# Reading a nanobody interface on a fungal cupin domain

The target is an (S)-ureidoglycine aminohydrolase cupin domain-containing protein from Aspergillus subgen. Circumdati; the chain shown may be one domain of it. Cupins are built around a small beta-barrel.

Target sequence: MELLKFNDLITVVKADYLGTEDEKAIGPISGSWFRIEKGPEATPPRYDYDEIGVVIEGEITLKDETGQTETVRGGDTFMIPRGSTINFSSDTYGVAWKCGGRPMSRL

The binder is a nanobody of 121 residues, the first parent for the problems below.

Starting binder sequence: QVQLVESGGGLVQAGGSLRLSCAASGFTLRVWRMEWYRQAPGKEREGVALLDDRGHGTRYADSVKGRFTISRDNAKNTVYLQMNSLKPEDTAVYYCNVDAPYDGYLIFEYWGQGTQVTVSA

Predicted complex (target, then binder):
């Protein structure tokens, strides 16, 4: 298990390599950092896993395929159920850490 | 401003070729990891090609080995997917996913918008 802290106590940081490496493991998880700037929106592929996260700073607006729109800010948690297509944007910037029910790589 | 912009998709006949591009802007592309994914309607996403700069090299899905090549051009801040001998089953939206530092040692995940590839029989 890797310990990641946002303060000065531990400075080692790993992005998309925090989680389950065995692609055949039952119940895999993967954690990663996400940043979005004011400007171009981002729309990842339709989620085929569940994902939870927390906004660390700034604000992130999430819009799903039905048009439901929510803005989350520092300290807010969110859940994206499988089957969702989410458009991410920010009026300023946003930083989140998130964990999905997937292995770190499918290759 | 940090973003990835995908391009190069389109309609092509079976047996043809396309080159997808994923251009980074707002940061120097010192990429730790880059992947191409694809997703067809009603299907789960599929990993297509992986380039890992930290010593893992390149990997490909069995369905595309020998036909697709992932590469990068650091001078142009761009990742490529060369797709040859295209088949109708390659039809999908292709997405670029990159892990790269923003302004220090913290590594961020970035996604492009997706680009449609349609291969006609």
């Amino acid at each position: 298990m890797e310990l990641l802290k946002f303060n000065d106590l531990i400075t080692v940081v790993k992005a998309d390599y925090l989680g389950t490496e065995d692609e055949k493991a039952i119940g895999p998880i993967s954690g990663s950092w996400f940043r979005i700037e004011k400007g171009p929106e981002a729309t990842p592929p339709r989620y085929d896993y569940d994902e939870i996260g927390v906004v660390i700073e700034g604000e992130i607006t999430l819009k799903d395929e039905t048009g439901q729109t929510e803005t989350v800010r520092g300290g807010d948690t969110f859940m994206i159920p499988r089957g969702s297509t989410i458009n991410f944007s920010s009026d300023t910037y946003g930083v989140a850490w998130k964990c999905g029910g997937r292995p770190m790589s499918r290759l | 401003q940090v973003q990835l912009v995908e391009s190069g998709g389109g309609l092509v006949q079976a047996g043809g070729s396309l080159r997808l591009s994923c251009a980074a802007s707002g940061f120097t592309l010192r990429v730790w990891r880059m992947e191409w994914y694809r997703q067809a309607p009603g299907k789960e996403r599929e990993g297509v090609a992986l380039l890992d700069d930290r010593g893992h090299g390149t990997r490909y899905a069995d369905s595309v080995k020998g036909r697709f090549t992932i590469s990068r051009d650091n001078a142009k801040n761009t990742v490529y997917l060369q797709m040859n001998s295209l088949k109708p089953e390659d039809t999908a939206v292709y997405y670029c996913n990159v892990d790269a530092p923003y302004d220090g040692y913290l590594i961020f995940e970035y996604w492009g918008q997706g680009t449609q590839v349609t291969v006609s029989a």

Residues are numbered sequentially along each chain, not by an antibody scheme. All structures and binding outcomes here come from a predictive model; none is a laboratory measurement.

The site has two halves. One is a set of strands carrying the target's S32, W33, F34, R35, E37, V95 and K98, which the end of the binder's CDR3 lies against. The other is a proline-rich loop, P40 to Y49, with R106 nearby, which the binder's framework covers. The target's A15 and Y17 sit at the edge, near CDR3 and CDR1. In each problem, look at what the old side chain does, then guess before reading the answer.

## The end of CDR3, against the target's strands

Q: In the parent, the binder's E109 hydrogen-bonds to the target's S32, forms a salt bridge with K98, and pairs backbone to backbone with W33. The mutation E109->Q keeps nearly the same size and polarity but removes the charge. Would one anticipate this mutant to bind the target less well than the parent?

A: Yes, weaker binding is predicted, and the parent stays. The model finds no placement of the mutant it can trust, so there are no new contacts to read. A likely reason is that neutral glutamine cannot form the salt bridge with K98.

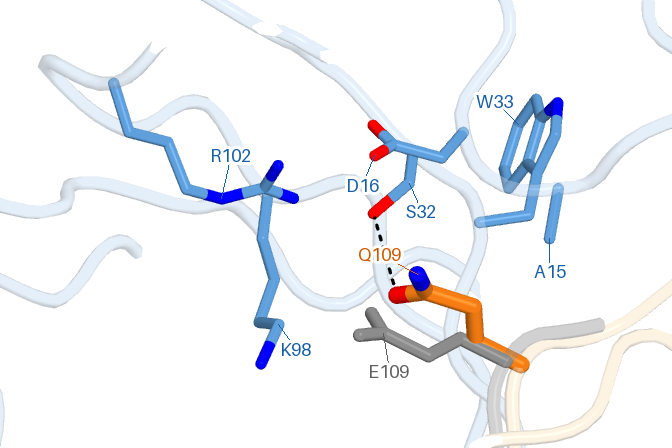
E109->Q in close-up, old side chain gray, new one orange, with target residues including S32, W33 and K98 in blue. Throughout, dashed lines are the polar contacts of just the one model drawn; the text follows the consensus of the predictions, so the two can differ.

Q: The binder's I107 packs against the target's A15, at the edge of the site. The mutation I107->F swaps a branched aliphatic side chain for a flat aromatic one. Would it strengthen how the binder grips the target?

A: No, the predicted grip stays roughly where it was, and the parent is kept. F107 rests on the target's D16 instead of A15. Probably one modest hydrophobic contact has simply replaced another.

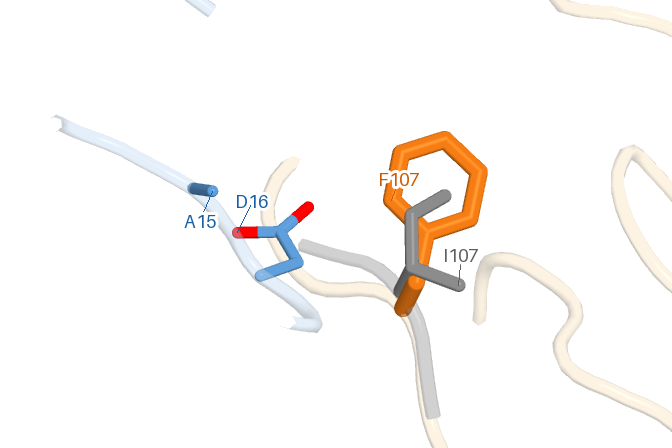
I107->F in close-up, with the target's A15 and D16.

Q: Return to E109, with its salt bridge to the target's K98 and its hydrogen bond to S32. The mutation E109->F puts a bulky aromatic ring there. Is this mutant worth pursuing for binding?

A: No, it is predicted to bind worse, and the parent is unchanged. The model does not commit to a pose. Phenylalanine has neither the charge to answer K98 nor a polar group to offer S32, which plausibly accounts for the loss.

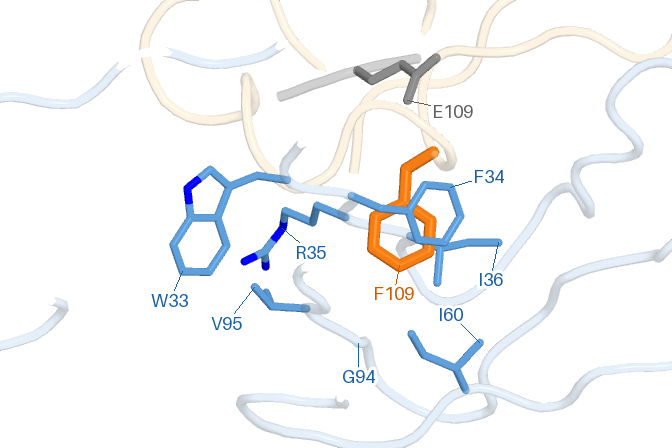
E109->F, the mutant laid onto the parent's pose, with target residues including W33, F34, R35 and V95.

Q: The binder's Y110 only grazes the target's R35. The mutation Y110->S trims away the whole ring and leaves a small polar side chain. Would you expect it to help this binder engage the target?

A: No, the prediction is that it hinders engagement, so the parent carries on. No dependable pose emerges for S110. The parent's slight contact does not fully explain the result; perhaps the bulk of the aromatic ring matters more than its touch on R35 suggests.

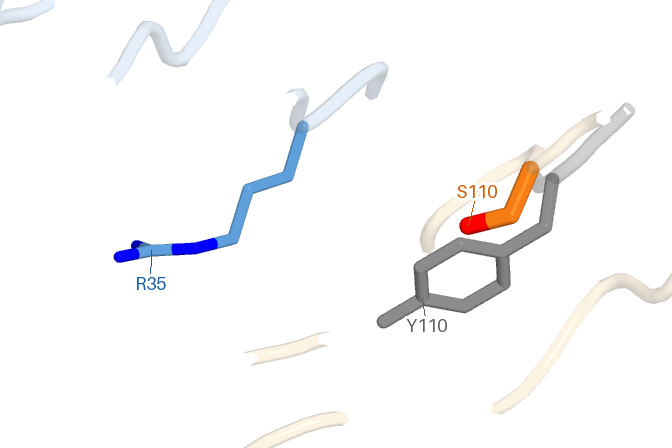
Y110->S in close-up, beside the target's R35.

Q: At position 107, where the binder's isoleucine packs on the target's A15, the next mutation is I107->P. Proline is also nonpolar, but its ring restricts the backbone. Does this mutant still hold onto the target as well as before?

A: No, it is expected to hold on less well, and the parent remains. The predicted placement is too uncertain to interpret. Since phenylalanine is tolerated here, the trouble may lie in proline's stiffness, which could disturb the CDR3 shape its neighbours depend on.

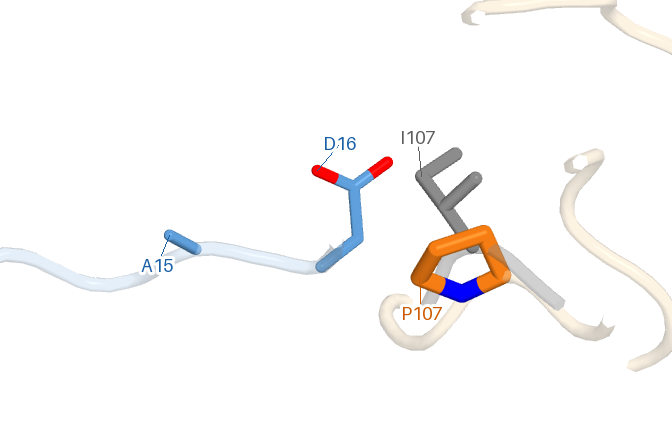
I107->P in close-up, with the target's A15 and D16.

Q: The binder's F108 is surrounded by target residues, packing on W33, F34, R35 and V95. The mutation F108->W keeps the aromatic character but enlarges the ring system. Would one anticipate weaker binding than the parent's?

A: Yes, the mutant is predicted to bind less well, and F108 stays in the parent. The model offers no pose firm enough to show where W108 goes. Size is the natural suspect: a spot that suits phenylalanine may not have room for tryptophan.

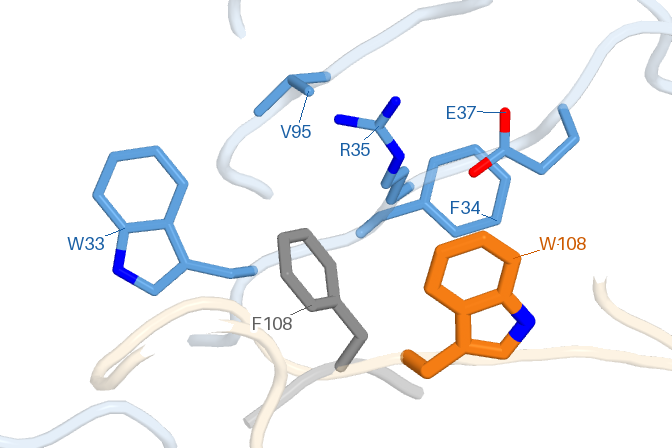
F108->W in close-up, with the target's W33, F34, R35, E37 and V95.

## A CDR2 position, then CDR3 again

Q: The binder's D52, in CDR2, makes no lasting contact with the target. The mutation D52->N keeps its size and removes its negative charge. Would this strengthen how the binder grips the target?

A: No, the grip is predicted to weaken, and the parent is retained. The mutant's pose is not reliable. The contacts do not explain this one, because D52 had none to lose; a role within the binder itself is possible but not shown.

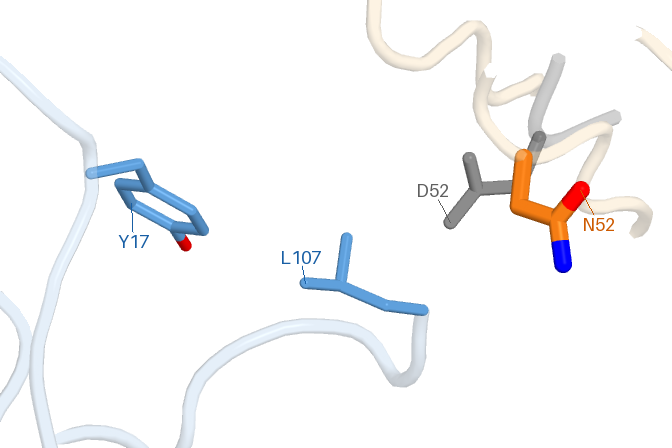
D52->N in close-up, with the target's Y17 and L107.

Q: E109 again, bonded to the target's S32 and K98 and paired with the backbone of W33. The mutation E109->M offers a long, flexible, uncharged side chain. Is this mutant worth pursuing for binding?

A: No, worse binding is predicted, and the parent does not change. Once more the model gives no trustworthy arrangement. Methionine has similar reach but no charge, so it probably leaves the target's K98 without a partner.

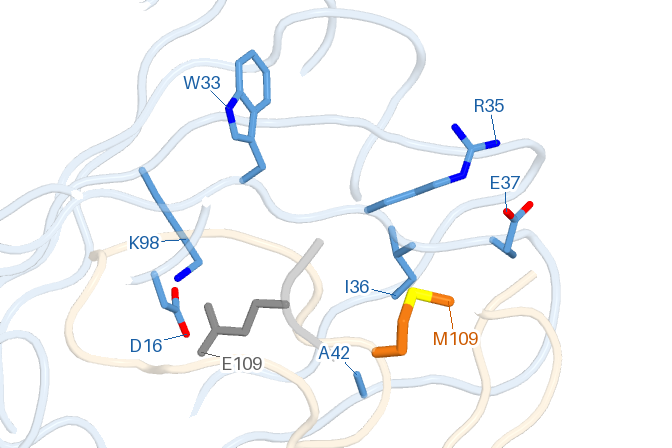
E109->M, the mutant laid onto the parent's pose, with target residues including W33, R35, E37 and K98.

Q: The mutation E109->R goes further and reverses the charge at the position that faces the target's K98 and S32. Would you expect it to help this binder engage the target?

A: No, it is expected to hinder engagement, and the parent still stands. The mutant lacks a settled pose. Arginine can hydrogen-bond, but its positive charge would likely be repelled by K98 where glutamate's is attracted.

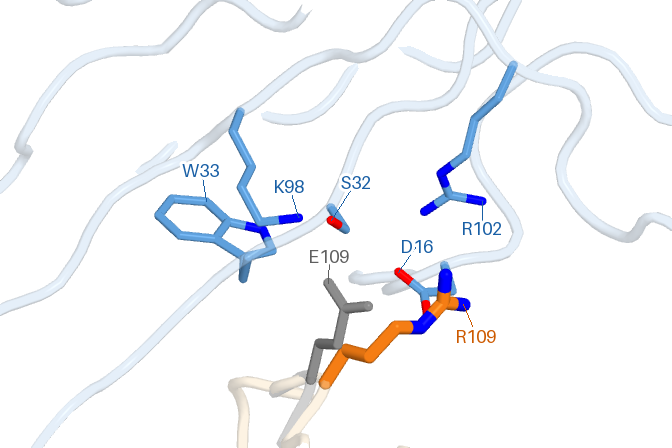
E109->R, the mutant laid onto the parent's pose, with the target's D16, S32, W33, K98 and R102.

## Framework position 47, by the target's tail

Q: The binder's G47 has no side chain and only just reaches the target's L107. The mutation G47->Y places a large aromatic side chain with a hydroxyl group there. Does this mutant still hold onto the target as well as before?

A: Yes, just as well by prediction, though no better, so the parent is kept. Y47 packs on the target's P45, R106 and L107 and hydrogen-bonds to R106, yet the whole pose shifts. The binder's E35 gains a salt bridge with R106, while its R33 moves near the like-charged R102 and R106. Q3 loses its packing on P40, and Q39 and K43 lose their hydrogen bonds to R46. Gains and losses plausibly cancel.

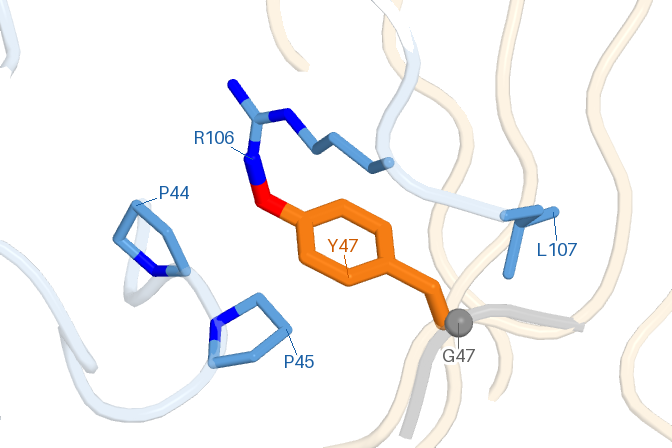
G47->Y, the parent binder laid onto the mutant's pose, with the target's P44, P45, R106 and L107.

## The rest of CDR3

Q: Y110, which lightly touches the target's R35, is now changed by Y110->L. Leucine is larger than serine and greasy, but it has no ring. Would one anticipate the mutant to bind less well than the parent?

A: Yes, weaker binding is predicted, and the parent keeps its tyrosine. No confident arrangement is found for L110. Serine and leucine both fail here in the model, which hints that an aromatic ring is what the position needs, although the contacts alone do not prove it.

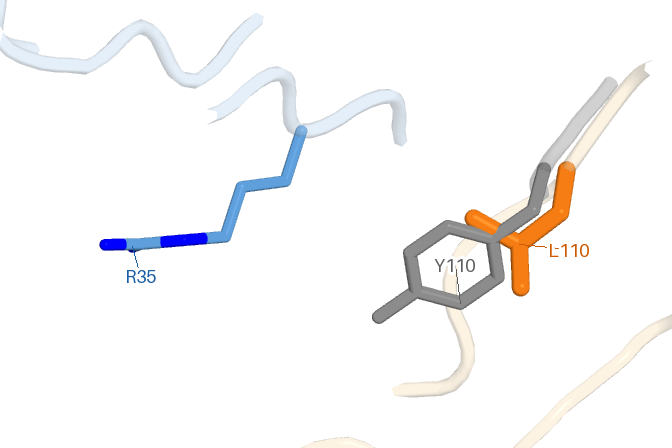
Y110->L in close-up, beside the target's R35.

Q: One more substitution at E109, the partner of the target's K98 and S32: E109->V, a short, branched, nonpolar side chain. Would it strengthen how the binder grips the target?

A: No, a weaker grip is predicted, and the parent remains as it was. The model cannot place the mutant convincingly. Valine can form neither the salt bridge nor the side-chain hydrogen bond, which is the likely cost.

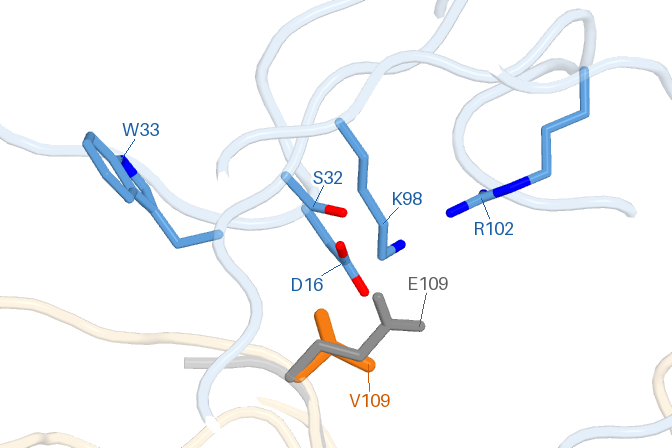
E109->V, the mutant laid onto the parent's pose, with the target's D16, S32, W33, K98 and R102.

Q: The binder's D99, early in CDR3, makes no steady contact with the target. The mutation D99->F replaces its charge with an aromatic ring. Is this mutant worth pursuing for binding?

A: Yes, it is predicted to bind far better, and it becomes the new parent. F99 packs on the target's Y17, and the binder's E109 now also packs on S32. The probable reason is that an aromatic side chain finds an aromatic partner where the aspartate had none.

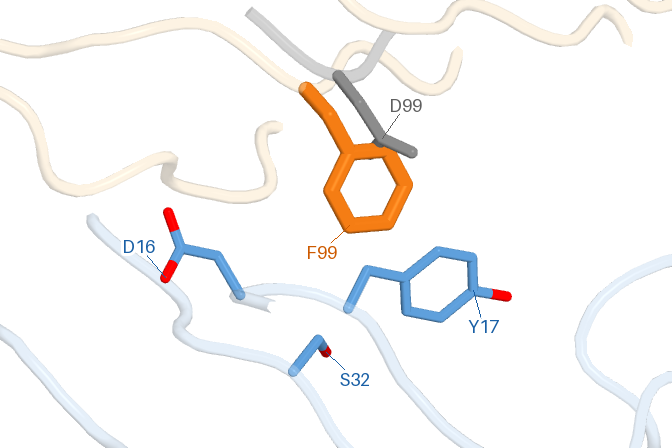
D99->F in close-up, with the target's D16, Y17 and S32.

Q: In the new parent, F99 packs on the target's Y17. The mutation F99->W keeps an aromatic side chain but a larger one. Would you expect it to help this binder engage the target?

A: No, it is predicted to hinder engagement, so F99 stays. W99 still packs on Y17, but the binder's E109 loses its packing on S32. The extra bulk may disturb the neighbouring fit, though this single lost contact is thin evidence.

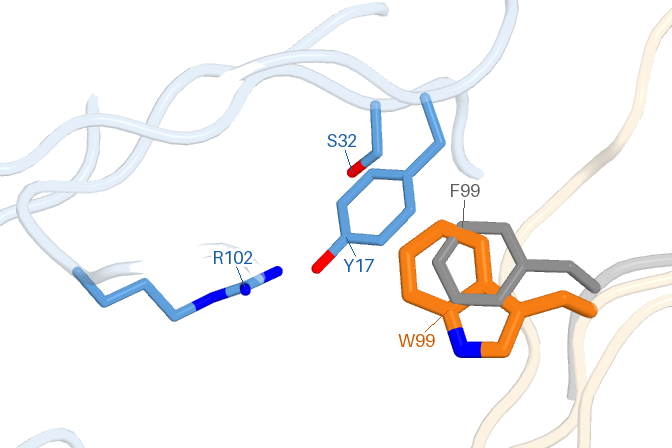
F99->W in close-up, with the target's Y17, S32 and R102.

Q: The binder's L106 packs on the target's W33. The mutation L106->I moves a branch point without changing size or polarity. Does this mutant still hold onto the target as well as before?

A: Yes, equally well by prediction, and the parent is unchanged. I106 packs on W33 just as leucine does. Two hydrophobic side chains of equal size seem interchangeable here.

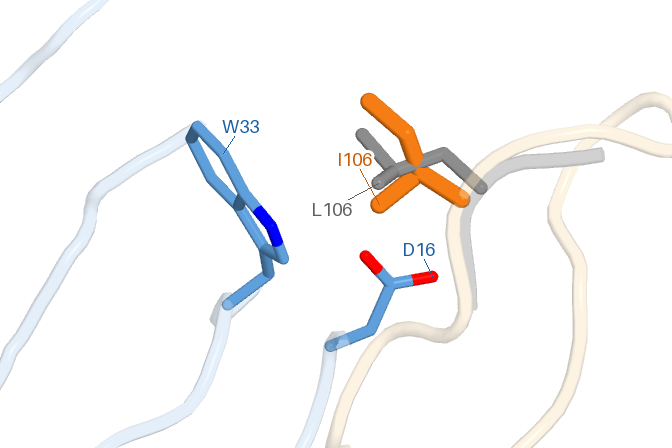
L106->I in close-up, with the target's D16 and W33.

## Framework position 47 in the current parent

Q: G47, still glycine in this parent, barely meets the target's R106 and L107. The mutation G47->E adds a longer, negatively charged side chain. Would one anticipate this mutant to bind less well than the parent?

A: No, better binding is predicted, and the mutant becomes the parent, now carrying F99 and E47. E47 hydrogen-bonds to the target's S105 and to the backbone of R106, and packs on S105 and L107. The binder's Y37 gains packing on P45; R45 gains packing on D48 but gives up its contacts with P45's backbone and R106, and E44 no longer packs on D48. The likely benefit is a polar side chain reaching partners that glycine cannot.

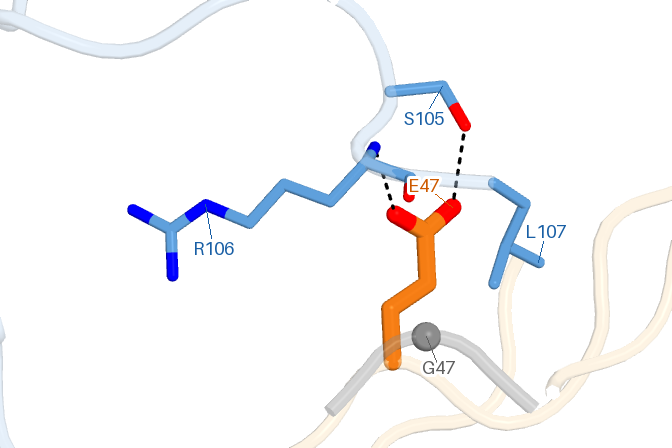
G47->E in close-up, with the target's S105, R106 and L107.

Q: E47 now hydrogen-bonds to the target's S105 and to the backbone of R106. The mutation E47->Q keeps the length and polarity and drops the charge. Would it strengthen how the binder grips the target?

A: No, the predicted grip is about the same, and the parent keeps E47. Q47 retains the hydrogen bond to R106's backbone and the packing on L107 but loses S105, and the binder's W111 loses its packing on F34. This suggests that polarity and reach matter more at this position than charge.

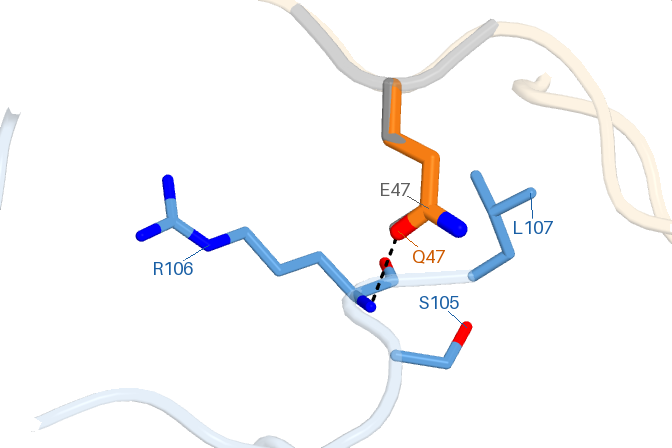
E47->Q in close-up, with the target's S105, R106 and L107.

## The edge of the site, at position 107

Q: In this parent, the binder's I107 packs on the target's D16. The mutation I107->K places a positive charge beside that acidic residue. Is this mutant worth pursuing for binding?

A: No, it is predicted to bind far worse, and the parent stands. K107 does form a salt bridge with D16, and its backbone hydrogen-bonds there too. Elsewhere, the binder's R33 loses its hydrogen bond to M104's backbone, Y37 its packing on P45, and R45 its packing on D48. Those losses may contribute, but the contacts do not fully explain so large a drop.

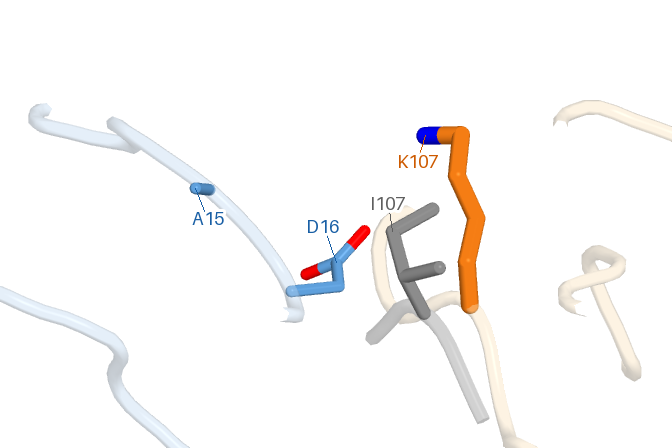
I107->K in close-up, with the target's A15 and D16.

## The final binder

The best design is the last parent, the starting nanobody with D99->F + G47->E. It is predicted to bind far better than the start, with moderate confidence in its interface.

Final binder sequence: QVQLVESGGGLVQAGGSLRLSCAASGFTLRVWRMEWYRQAPGKEREEVALLDDRGHGTRYADSVKGRFTISRDNAKNTVYLQMNSLKPEDTAVYYCNVFAPYDGYLIFEYWGQGTQVTVSA

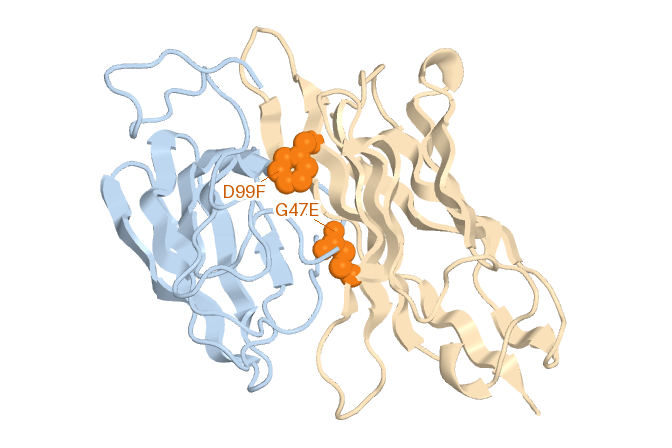
The whole final complex, target pale blue and binder pale orange, with the side chains that differ from the start, F99 and E47, as orange spheres.

## What this target wants from a binder

The predictions favor a negative charge at binder position 109, facing the target's K98 and S32. Neutral, nonpolar and positive replacements all fare worse there, and even glutamine does not substitute for glutamate.

Position 99 favors a phenylalanine packed on the target's Y17; tryptophan keeps that contact yet is predicted to be weaker, so an aromatic ring alone is not enough. Position 108 likewise favors phenylalanine over tryptophan against W33, R35 and V95. At position 110 tyrosine is preferred to serine or leucine, although its contacts explain this only partly.

Beside the target's S105, R106 and L107, position 47 favors a polar side chain with reach. Glutamate improves on glycine, and glutamine does about as well as glutamate. Tyrosine only matched glycine, but it was tried before F99 was in place, so the comparison is indirect.

Position 106 accepts leucine or isoleucine on W33. Position 107 tolerates isoleucine or phenylalanine, while proline and especially lysine are best avoided, the latter despite its salt bridge with D16. D52 is best left alone, for reasons the contacts do not reveal.

The broader lesson is to protect the charged and aromatic contacts on the strands, to look for idle positions near an unused partner, and to judge a new contact by what happens to the rest of the interface.